Target, the twitching motility protein PilT from Sulfolobaceae: MGSGGSIGVLIDTNILLYVYDKADPFNAILDKFEYKPRFYIHKLVLNELDMLQSKYKKSTKIQSKVNVAKEYLEVFRGWWELIDLYSDLPTDDALIATSKTMGLILFTNDEELRHRALKENIEIIFMGRGGKIIKSFHTI
Starting nanobody, numbered straight along the chain: QVQLQESGGGLVQAGGSLRLSCAASGSIAGAKRVGWYRQAPGKQREFVAISTVDGTESAGSVKGRFTISRDNAKNTVYLQMNSLEPEDTAVYYCNVQIGLVWYWGQGTQVTVSA

In silico complex, binder last:
Amino acid sequence: MGSGGSIGVLIDTNILLYVYDKADPFNAILDKFEYKPRFYIHKLVLNELDMLQSKYKKSTKIQSKVNVAKEYLEVFRGWWELIDLYSDLPTDDALIATSKTMGLILFTNDEELRHRALKENIEIIFMGRGGKIIKSFHTI
Amino acid sequence: QVQLQESGGGLVQAGGSLRLSCAASGSIAGAKRVGWYRQAPGKQREFVAISTVDGTESAGSVKGRFTISRDNAKNTVYLQMNSLEPEDTAVYYCNVQIGLVWYWGQGTQVTVSA
């Protein structure tokens, strides 16, 4: 698909954790745009999944949420690429900086992160009621 | 739409250098971002370097060794690769962003022997 071009989407941790609750974020985006964008998973997002498992070893629910998120990423391995930029920053800061530098749309349901991203003129996607994809455009 | 073609790949000994070129079929003067990615056998494609209006950034694994540049007059993006290691062996792809849309090249093979 070299001549057609594509957009890029950076996925936040909370989106992956929703897979436990039957969300299907990669297919939801594909259905919304009617083509598959290039998905990116930040190294720090993967580290957060590991940290949740390490911190809450006794919580069956947290272990299940993270295992489902990890299994989802393996099933869709051909759809996403790893990105390791600004990894010395806290995760939310790294996601903002990475989205800005790489010209990526940020996919997150975290309200605070959404507000910060909007202030930086980053395009945002979030999941609304019923798993509906909502694209937030903030043109200046 | 823009078509991209990488060149300059090949076989090189560890510690050596290569310069990759990426020729564009149309003007890249208006491109917001130009970048390089790579994919090693059996691995996912990964970010290598990007140039934006704010400067350049590189993946940690290549920082200090690889330098991205571009020549808008020649419609060409470059990747200077120094101190090459066997772990740098991969197919290297360039890309450019016009608007929100990224266009990708077909790749060039770089092989670094021990």
């Amino acid at each position: 698909m070299g001549s057609g071009g594509s957009i890029g989407v950076l996925i936040d941790t909370n989106i992956l954790l929703y897979v436990y609750d039957k969300a299907d974020p990669f297919n939801a985006i594909l259905d919304k745009f009617e083509y598959k964008p290039r998905f990116y998973i930040h190294k720090l997002v993967l580290n957060e999944l590991d940290m949740l498992q390490s911190k809450y070893k006794k919580s069956t629910k947290i272990q299940s949420k993270v295992n489902v998120a990890k299994e989802y990423l393996e099933v869709f391995r051909g759809w996403w690429e790893l990105i390791d930029l600004y990894s010395d920053l806290p995760t939310d800061d790294a996601l903002i900086a990475t989205s800005k530098t790489m010209g990526l749309i940020l996919f997150t349901n975290d309200e605070e992160l959404r507000h910060r991203a909007l202030k930086e003129n980053i395009e945002i996607i979030f999941m609304g009621r019923g798993g509906k994809i909502i694209k937030s455009f903030h043109t200046i | 739409q823009v078509q991209l073609q990488e060149s300059g790949g090949g076989l090189v000994q560890a510690g050596g250098s290569l310069r990759l070129s990426c020729a564009a079929s149309g003007s890249i003067a208006g491109a917001k971002r130009v970048g390089w990615y790579r994919q090693a056998p059996g691995k996912q494609r990964e970010f290598v370097a990007i140039s934006t209006v704010d400067g350049t950034e590189s993946a940690g694994s290549v920082k200090g060794r690889f330098t991205i540049s571009r020549d808008n007059a020649k419609n060409t993006v470059y990747l200077q690769m120094n101190s090459l290691e066997p772990e740098d062996t991969a197919v290297y792809y360039c890309n450019v962003q016009i608007g929100l849309v990224w266009y990708w090249g077909q790749g060039t093979q770089v092989t670094v022997s021990a």
Every structure here is computed, and so is every effect, each resting on how a structure prediction model rates the interface; nothing has been measured.

Round 1: Three mutations go into CDR3 of the starting design, which serves as the first template. Q97M trades a polar side chain for a greasy one, V101A trims a greasy one, and Y103N replaces an aromatic ring with a small polar group. Does the loop tolerate this?

Result: The variant ranks far lower, and the template stays. In the template, Q97 hydrogen-bonds to the backbone of the target's G103, V101 lies against the target's G5 and S6, and Y103 covers its G4 and G5. The model finds no reliable placement for the variant, so no new contacts can be read. Losing greasy and aromatic surface is a likely factor, but the three mutations can't be told apart.

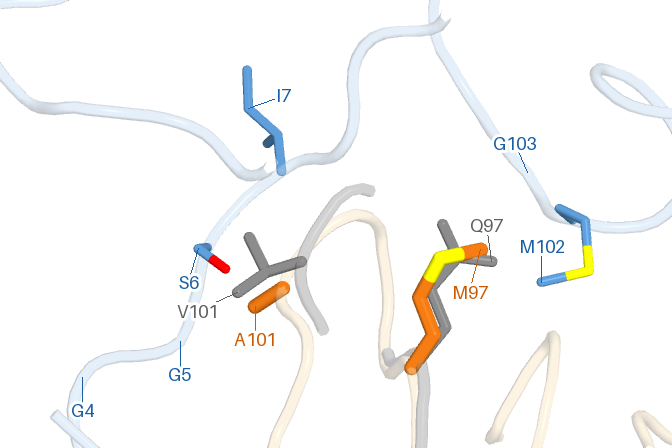
Q97M and V101A laid onto the template's pose, with old side chains gray, new ones orange, and target residues, including G5, S6 and G103, blue. Dashes in these pictures mark polar contacts in a single prediction; the description keeps to bonds found in a majority of the models.

Round 2: What if R33Y in CDR1 swaps a positive charge for an aromatic ring, while L100N and Y103N make two CDR3 positions more polar?

Result: Predicted affinity decreases sharply, and the mutations are dropped. R33 of the template hydrogen-bonds to the backbone of the target's K100 and T101 and rests on T101, M102 and G103. L100 sits against the target's E123, and Y103 against G4 and G5. None of these contacts can be traced in the variant, whose pose is uncertain. Tyrosine lacks arginine's charge and reach, which may matter, though its two companions could be equally to blame.

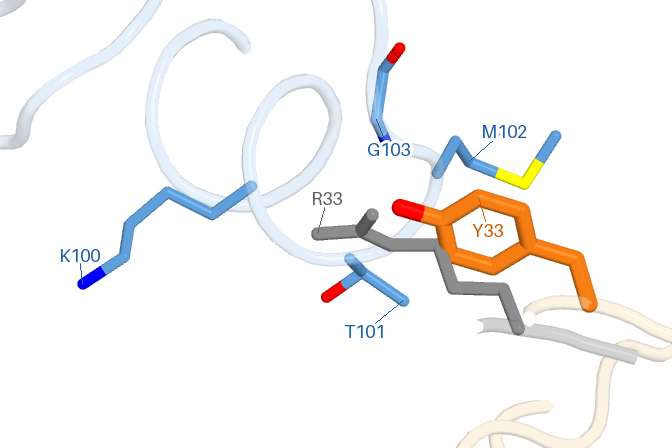
R33Y in CDR1, near the target's K100, T101, M102 and G103.

Round 3: Can a larger greasy side chain in CDR2, T52L, make up for L100N and Y103A in CDR3?

Result: No, this combination also ranks far lower, and the template is kept. T52 touches the target's T101, L100 meets E123, and Y103 lies over G4 and G5. The variant yields no dependable pose to compare. Alanine leaves little side chain to cover the two glycines, a plausible part of the loss that this round can't isolate.

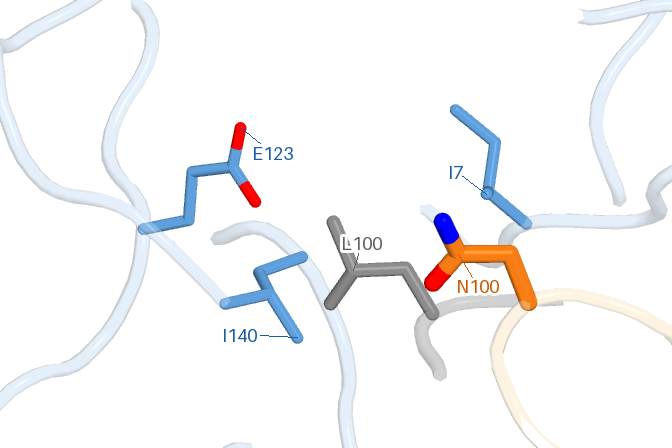
L100N in CDR3, with the target's I7, E123 and I140.

Round 4: Suppose all three mutations are greasy: T52I and E57F in CDR2, and L100I, a mere change of shape, in CDR3. Does more hydrophobic surface help?

Result: The variant falls far below the template, which carries on unchanged. Before mutation, T52 touches the target's T101, E57 lies along L85 and Y86, and L100 meets E123. Afterwards the modelled complex is too uncertain to interpret. E57F removes a negative charge and adds a bulky ring, perhaps the most disruptive of the changes, but that remains a guess.

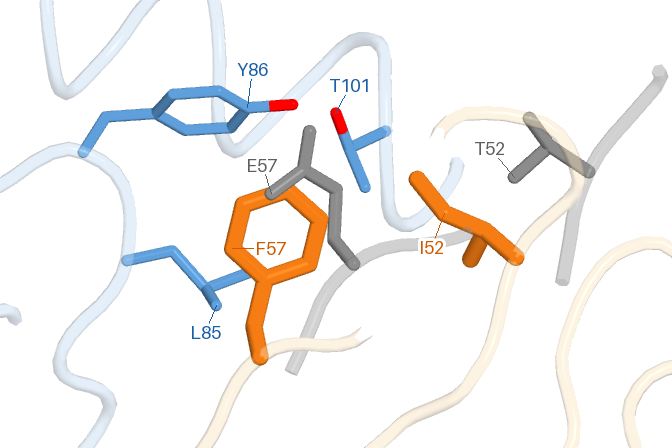
T52I and E57F in CDR2, near the target's T101, L85 and Y86.

Round 5: How does the template respond to R33N in CDR1, S58D in CDR2 and Y103V in CDR3, which together remove a positive charge, add a negative one and delete a ring?

Result: It ranks far lower, so nothing is carried forward. R33 is the residue bonded to the backbone of the target's K100 and T101; S58 only grazes L85, and Y103 covers G4 and G5. No trustworthy arrangement replaces these contacts. Asparagine is shorter than arginine and uncharged, which fits a loss at position 33, without proving that the loss arises there.

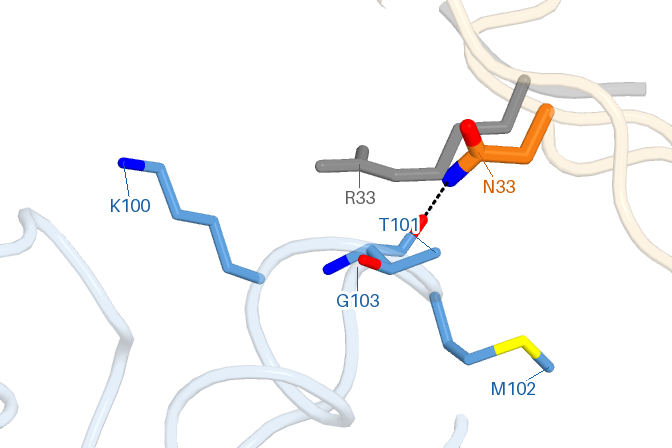
R33N in CDR1, beside the target's K100, T101, M102 and G103.

Round 6: What does a single, gentle mutation do, I98L in CDR3, where one greasy side chain replaces another of the same size?

Result: The ranking hardly moves, and the template is retained. Neither I98 nor L98 keeps a steady contact with the target, which fits the flat outcome. Elsewhere the nanobody's Q44 loses its hydrogen bond to the backbone of the target's R77 and its packing there, and E57 loses L85, yet the prediction registers no real cost.

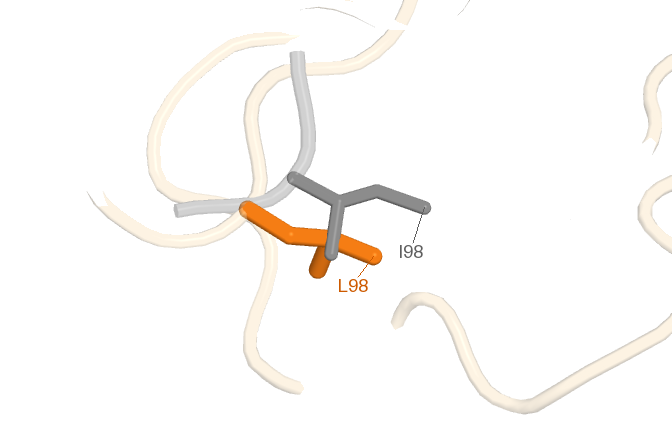
I98L in CDR3, where no target residue is close enough to be drawn.

Round 7: Now come G30S and R33K in CDR1 with Y103F in CDR3. The charge at 33 and the ring at 103 both survive, in slightly altered form. Is that enough?

Result: The variant ranks higher and becomes the new template. K33 keeps all of R33's contacts: hydrogen bonds to the backbone of the target's K100 and T101, and packing on T101, M102 and G103. F103 still covers G4 and G5, while position 30 touches nothing steadily before or after. The framework gains contacts too: R45 and F47 form backbone-to-backbone hydrogen bonds with the target's L82, and E46 packs on it. Conserved charge and aromaticity probably explain why the contacts hold, but the gain belongs to the trio.

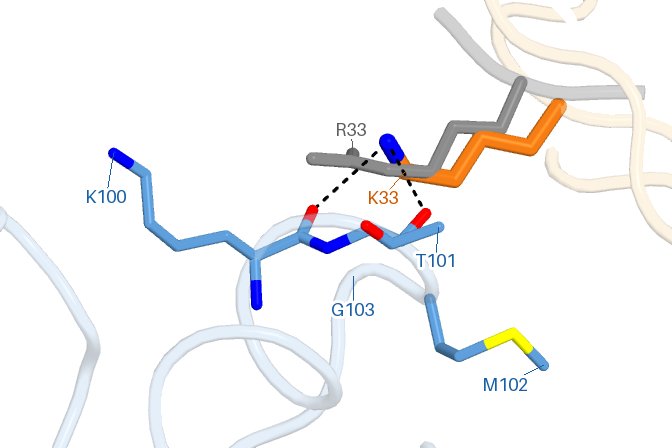
R33K in CDR1, with the target's K100, T101, M102 and G103.

Round 8: With S30, K33 and F103 in place, can the template take I50Q and S58G in CDR2 plus L100V in CDR3?

Result: Predicted affinity decreases greatly, and the template holds. I50 packs on the target's T101 and M102, whereas S58 only brushes L85 and L100 only brushes S6 and I7. The variant has no pose worth reading. Putting a polar glutamine where a greasy side chain meets methionine looks unfavorable, though the other two mutations may contribute.

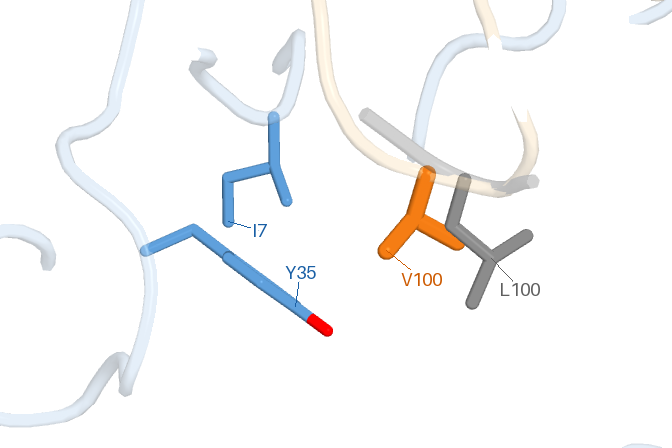
L100V in CDR3, laid onto the template's pose near the target's I7 and Y35.

Round 9: What about I50L and E57N in CDR2, together with F103Y, which restores the starting residue in CDR3?

Result: Again the variant ranks far lower and is set aside. In the template, I50 packs on the target's T101 and M102, E57 on Y86, and F103 on G4 and G5; the model can't place the variant with any confidence. E57N gives up a negative charge, one possible source of trouble, but the round doesn't separate it from the subtler I50L or from F103Y.

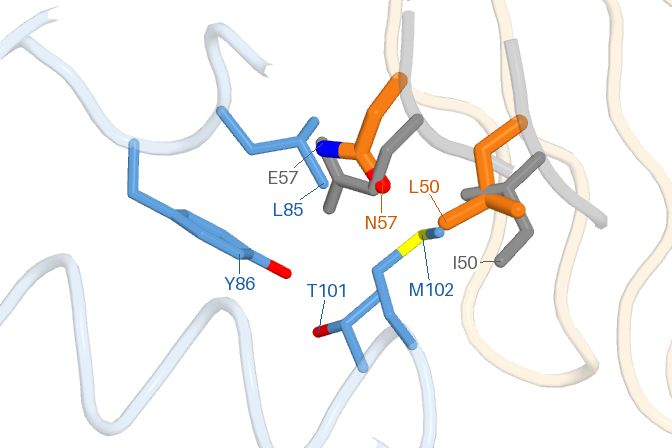
I50L and E57N in CDR2, near the target's T101, M102, L85 and Y86.

Round 10: S58V is tried alone in CDR2, turning a small polar residue into a greasy one. Does it gain anything?

Result: It ranks lower, so S58 stays. Both side chains make only a glancing contact with the target's L85, and the one listed loss is elsewhere, where the nanobody's W104 no longer packs on E81. That is a thin explanation, and the contacts leave the drop largely unaccounted for.

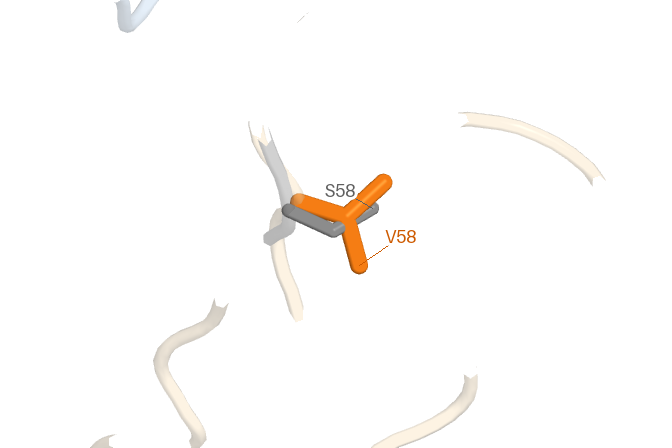
S58V in CDR2, with no target residue close enough to be drawn.

Round 11: Consider K33M in CDR1, which removes a positive charge, and Q97R in CDR3, which adds one, with F103Y alongside. Does moving the charge work?

Result: The variant ranks far lower, and the template stands. K33 is hydrogen-bonded to the backbone of the target's K100 and T101, Q97 lightly touches G103, and F103 lies on G4 and G5. No firm pose emerges after mutation. Methionine can't supply the hydrogen bonds that lysine does, a reasonable suspicion for part of the loss, but only part.

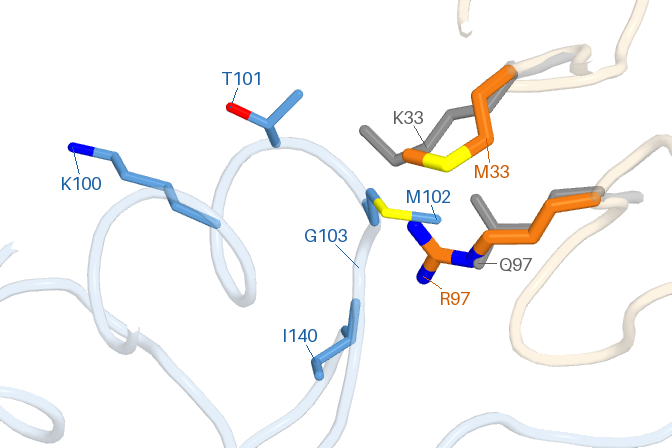
K33M and Q97R, near the target's K100, T101, M102 and G103.

Round 12: A29L enlarges a greasy residue in CDR1, L100R brings a positive charge to CDR3, and F103Y returns as the third mutation. What does this set do?

Result: Predicted affinity increases greatly, and the set becomes the new template. L100 only grazed the target's S6 and I7; R100 forms a salt bridge with E123 and packs on H138. Y103 covers G4 and G5 just as F103 did, and position 29 has no steady contact either way. Opposite charges meeting at E123 are the likeliest reason, although the three mutations arrive together.

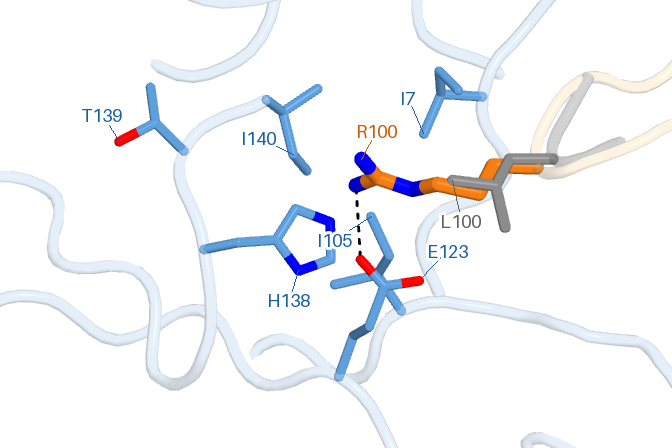
L100R in CDR3, with the target's E123, H138 and I7.

Round 13: Does Q97N in CDR3, which keeps the same polar group on a shorter side chain, do the same job?

Result: No, it ranks lower and isn't adopted. Q97 hydrogen-bonds to the backbone of the target's G103, while N97 holds no steady contact. A new backbone-to-backbone hydrogen bond between the nanobody's G60 and the target's D84 doesn't make up for it. Asparagine is probably just too short.

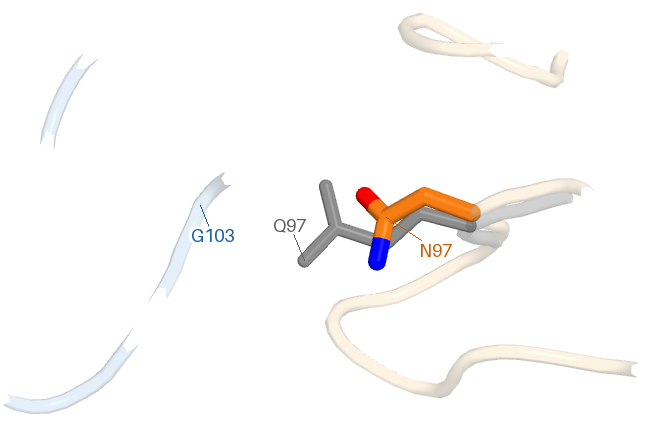
Q97N in CDR3, beside the target's G103.

Round 14: Can the template absorb T52R in CDR2 with N95F and Y103L in CDR3, two bulkier side chains and one lost ring?

Result: It ranks far lower, and the template is unchanged. T52 and N95 make only light contact, with the target's T101 and Y40 respectively, while Y103 packs on G4 and G5. The variant's placement is unresolved. Extra bulk at 52 and 95 and the missing ring at 103 are all credible causes, and nothing here ranks them.

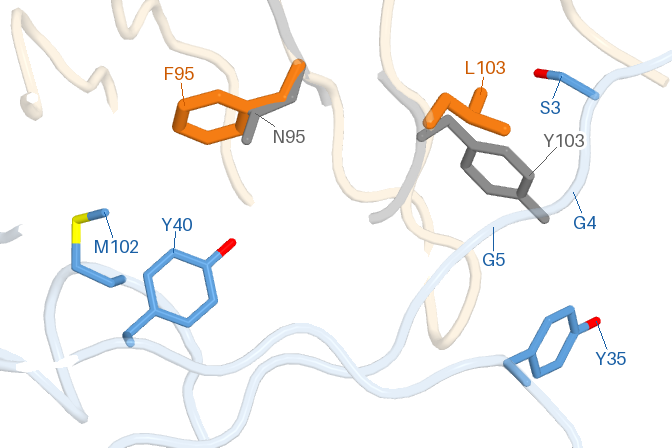
N95F and Y103L laid onto the template's pose, near the target's Y40, M102, G4 and G5.

Round 15: R100Y, alone, replaces the charge in CDR3 with an aromatic ring. Can the ring stand in?

Result: Predicted affinity decreases sharply, so R100 remains. Its salt bridge with the target's E123 disappears, and Y100 makes only faint contact with S6, I7 and H138. Tyrosine carries no positive charge to pair with E123, and because this is a single mutation, the loss can be assigned to position 100.

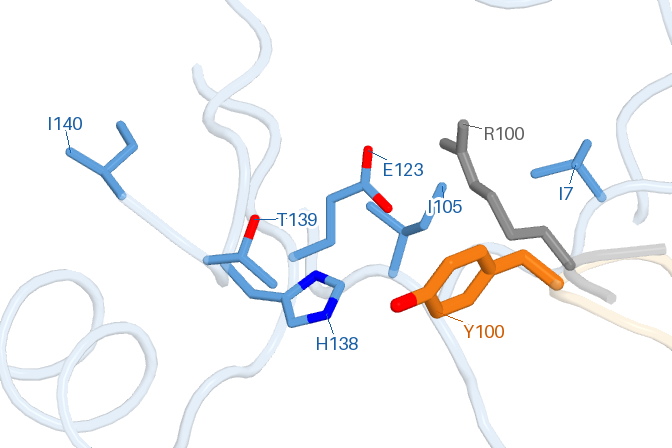
R100Y in CDR3, with the target's E123, H138 and I7.

Round 16: What if R100L brings back the greasy residue in CDR3, joined by V34A in CDR1 and S58Y in CDR2?

Result: The variant ranks far lower and is discarded. L100 packs on the target's I140 but gives up the salt bridge with E123 and the contact with H138. Position 34 touches nothing steadily, and position 58 still only grazes L85. Even new contacts from the nanobody's Y37 and W102 to the target's M102 don't rescue it. The lost charge pair is a probable contributor, though not an isolated one.

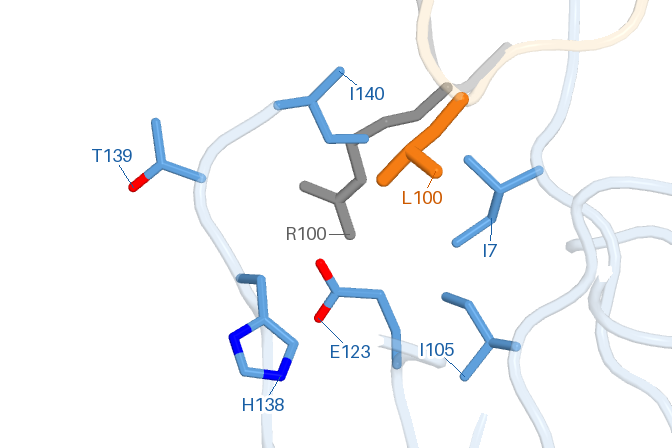
R100L in CDR3, with the target's E123, H138 and I140.

Round 17: G55Q gives CDR2 a polar side chain where glycine has none. Is there something for it to reach?

Result: There is, and the variant ranks higher, becoming the new template. G55 has no steady contact, while Q55 hydrogen-bonds to the target's Y86. A polar side chain that finds a partner is the natural explanation, and no other mutation shares the credit.

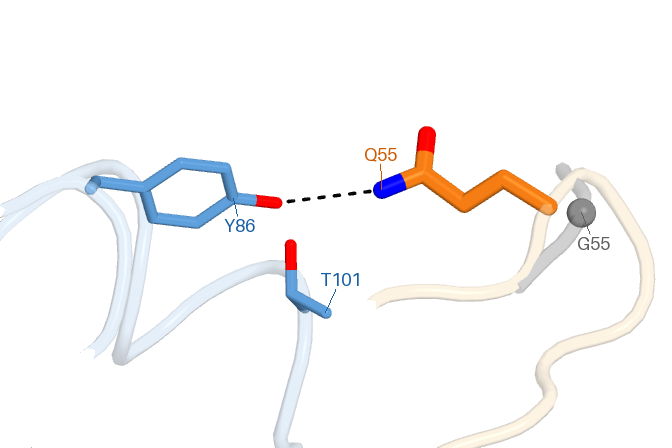
G55Q in CDR2, near the target's Y86 and T101.

This template is the best design overall and ranks far higher than the start. It carries A29L, G30S, R33K, G55Q and L100R, while position 103 is back to its original tyrosine.
Final nanobody: QVQLQESGGGLVQAGGSLRLSCAASGSILSAKKVGWYRQAPGKQREFVAISTVDQTESAGSVKGRFTISRDNAKNTVYLQMNSLEPEDTAVYYCNVQIGRVWYWGQGTQVTVSA

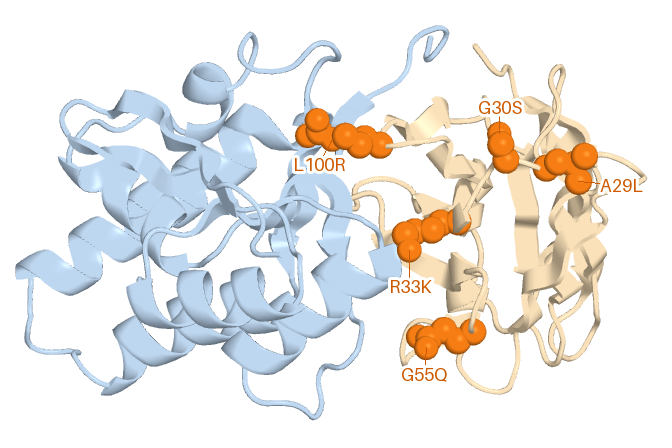
The whole final complex, target pale blue and nanobody pale orange, with the side chains that differ from the start as orange spheres.

What does this target want from a binder? The predictions favor a positive charge at nanobody position 100, facing the target's E123: arginine arrives with a large gain, and replacing it with tyrosine alone costs heavily. Position 97 wants glutamine, long enough to reach the backbone of G103. Position 55 rewards a polar side chain that can bond to Y86.

Other lessons are less certain because the mutations came in groups. Position 33 seems to need a long, positively charged side chain for the backbone of K100 and T101; lysine and arginine both serve, while tyrosine, asparagine and methionine appear only in losing sets. Position 103 seems to want an aromatic ring over G4 and G5, with no clear choice between tyrosine and phenylalanine. Keeping I50, T52 and E57 is the cautious course, since every set that changes them fails. S58 is best left alone too: valine by itself does worse, for reasons the contacts barely show.

The unmutated framework also contributes, with R45 paired to the target's E81 and F47 packed on I83, L85 and M102. What to avoid is trading a charge or ring that already has a partner for generic greasy or small polar side chains. Positions 29 and 30 touch nothing steadily, so their mutations remain unproven passengers.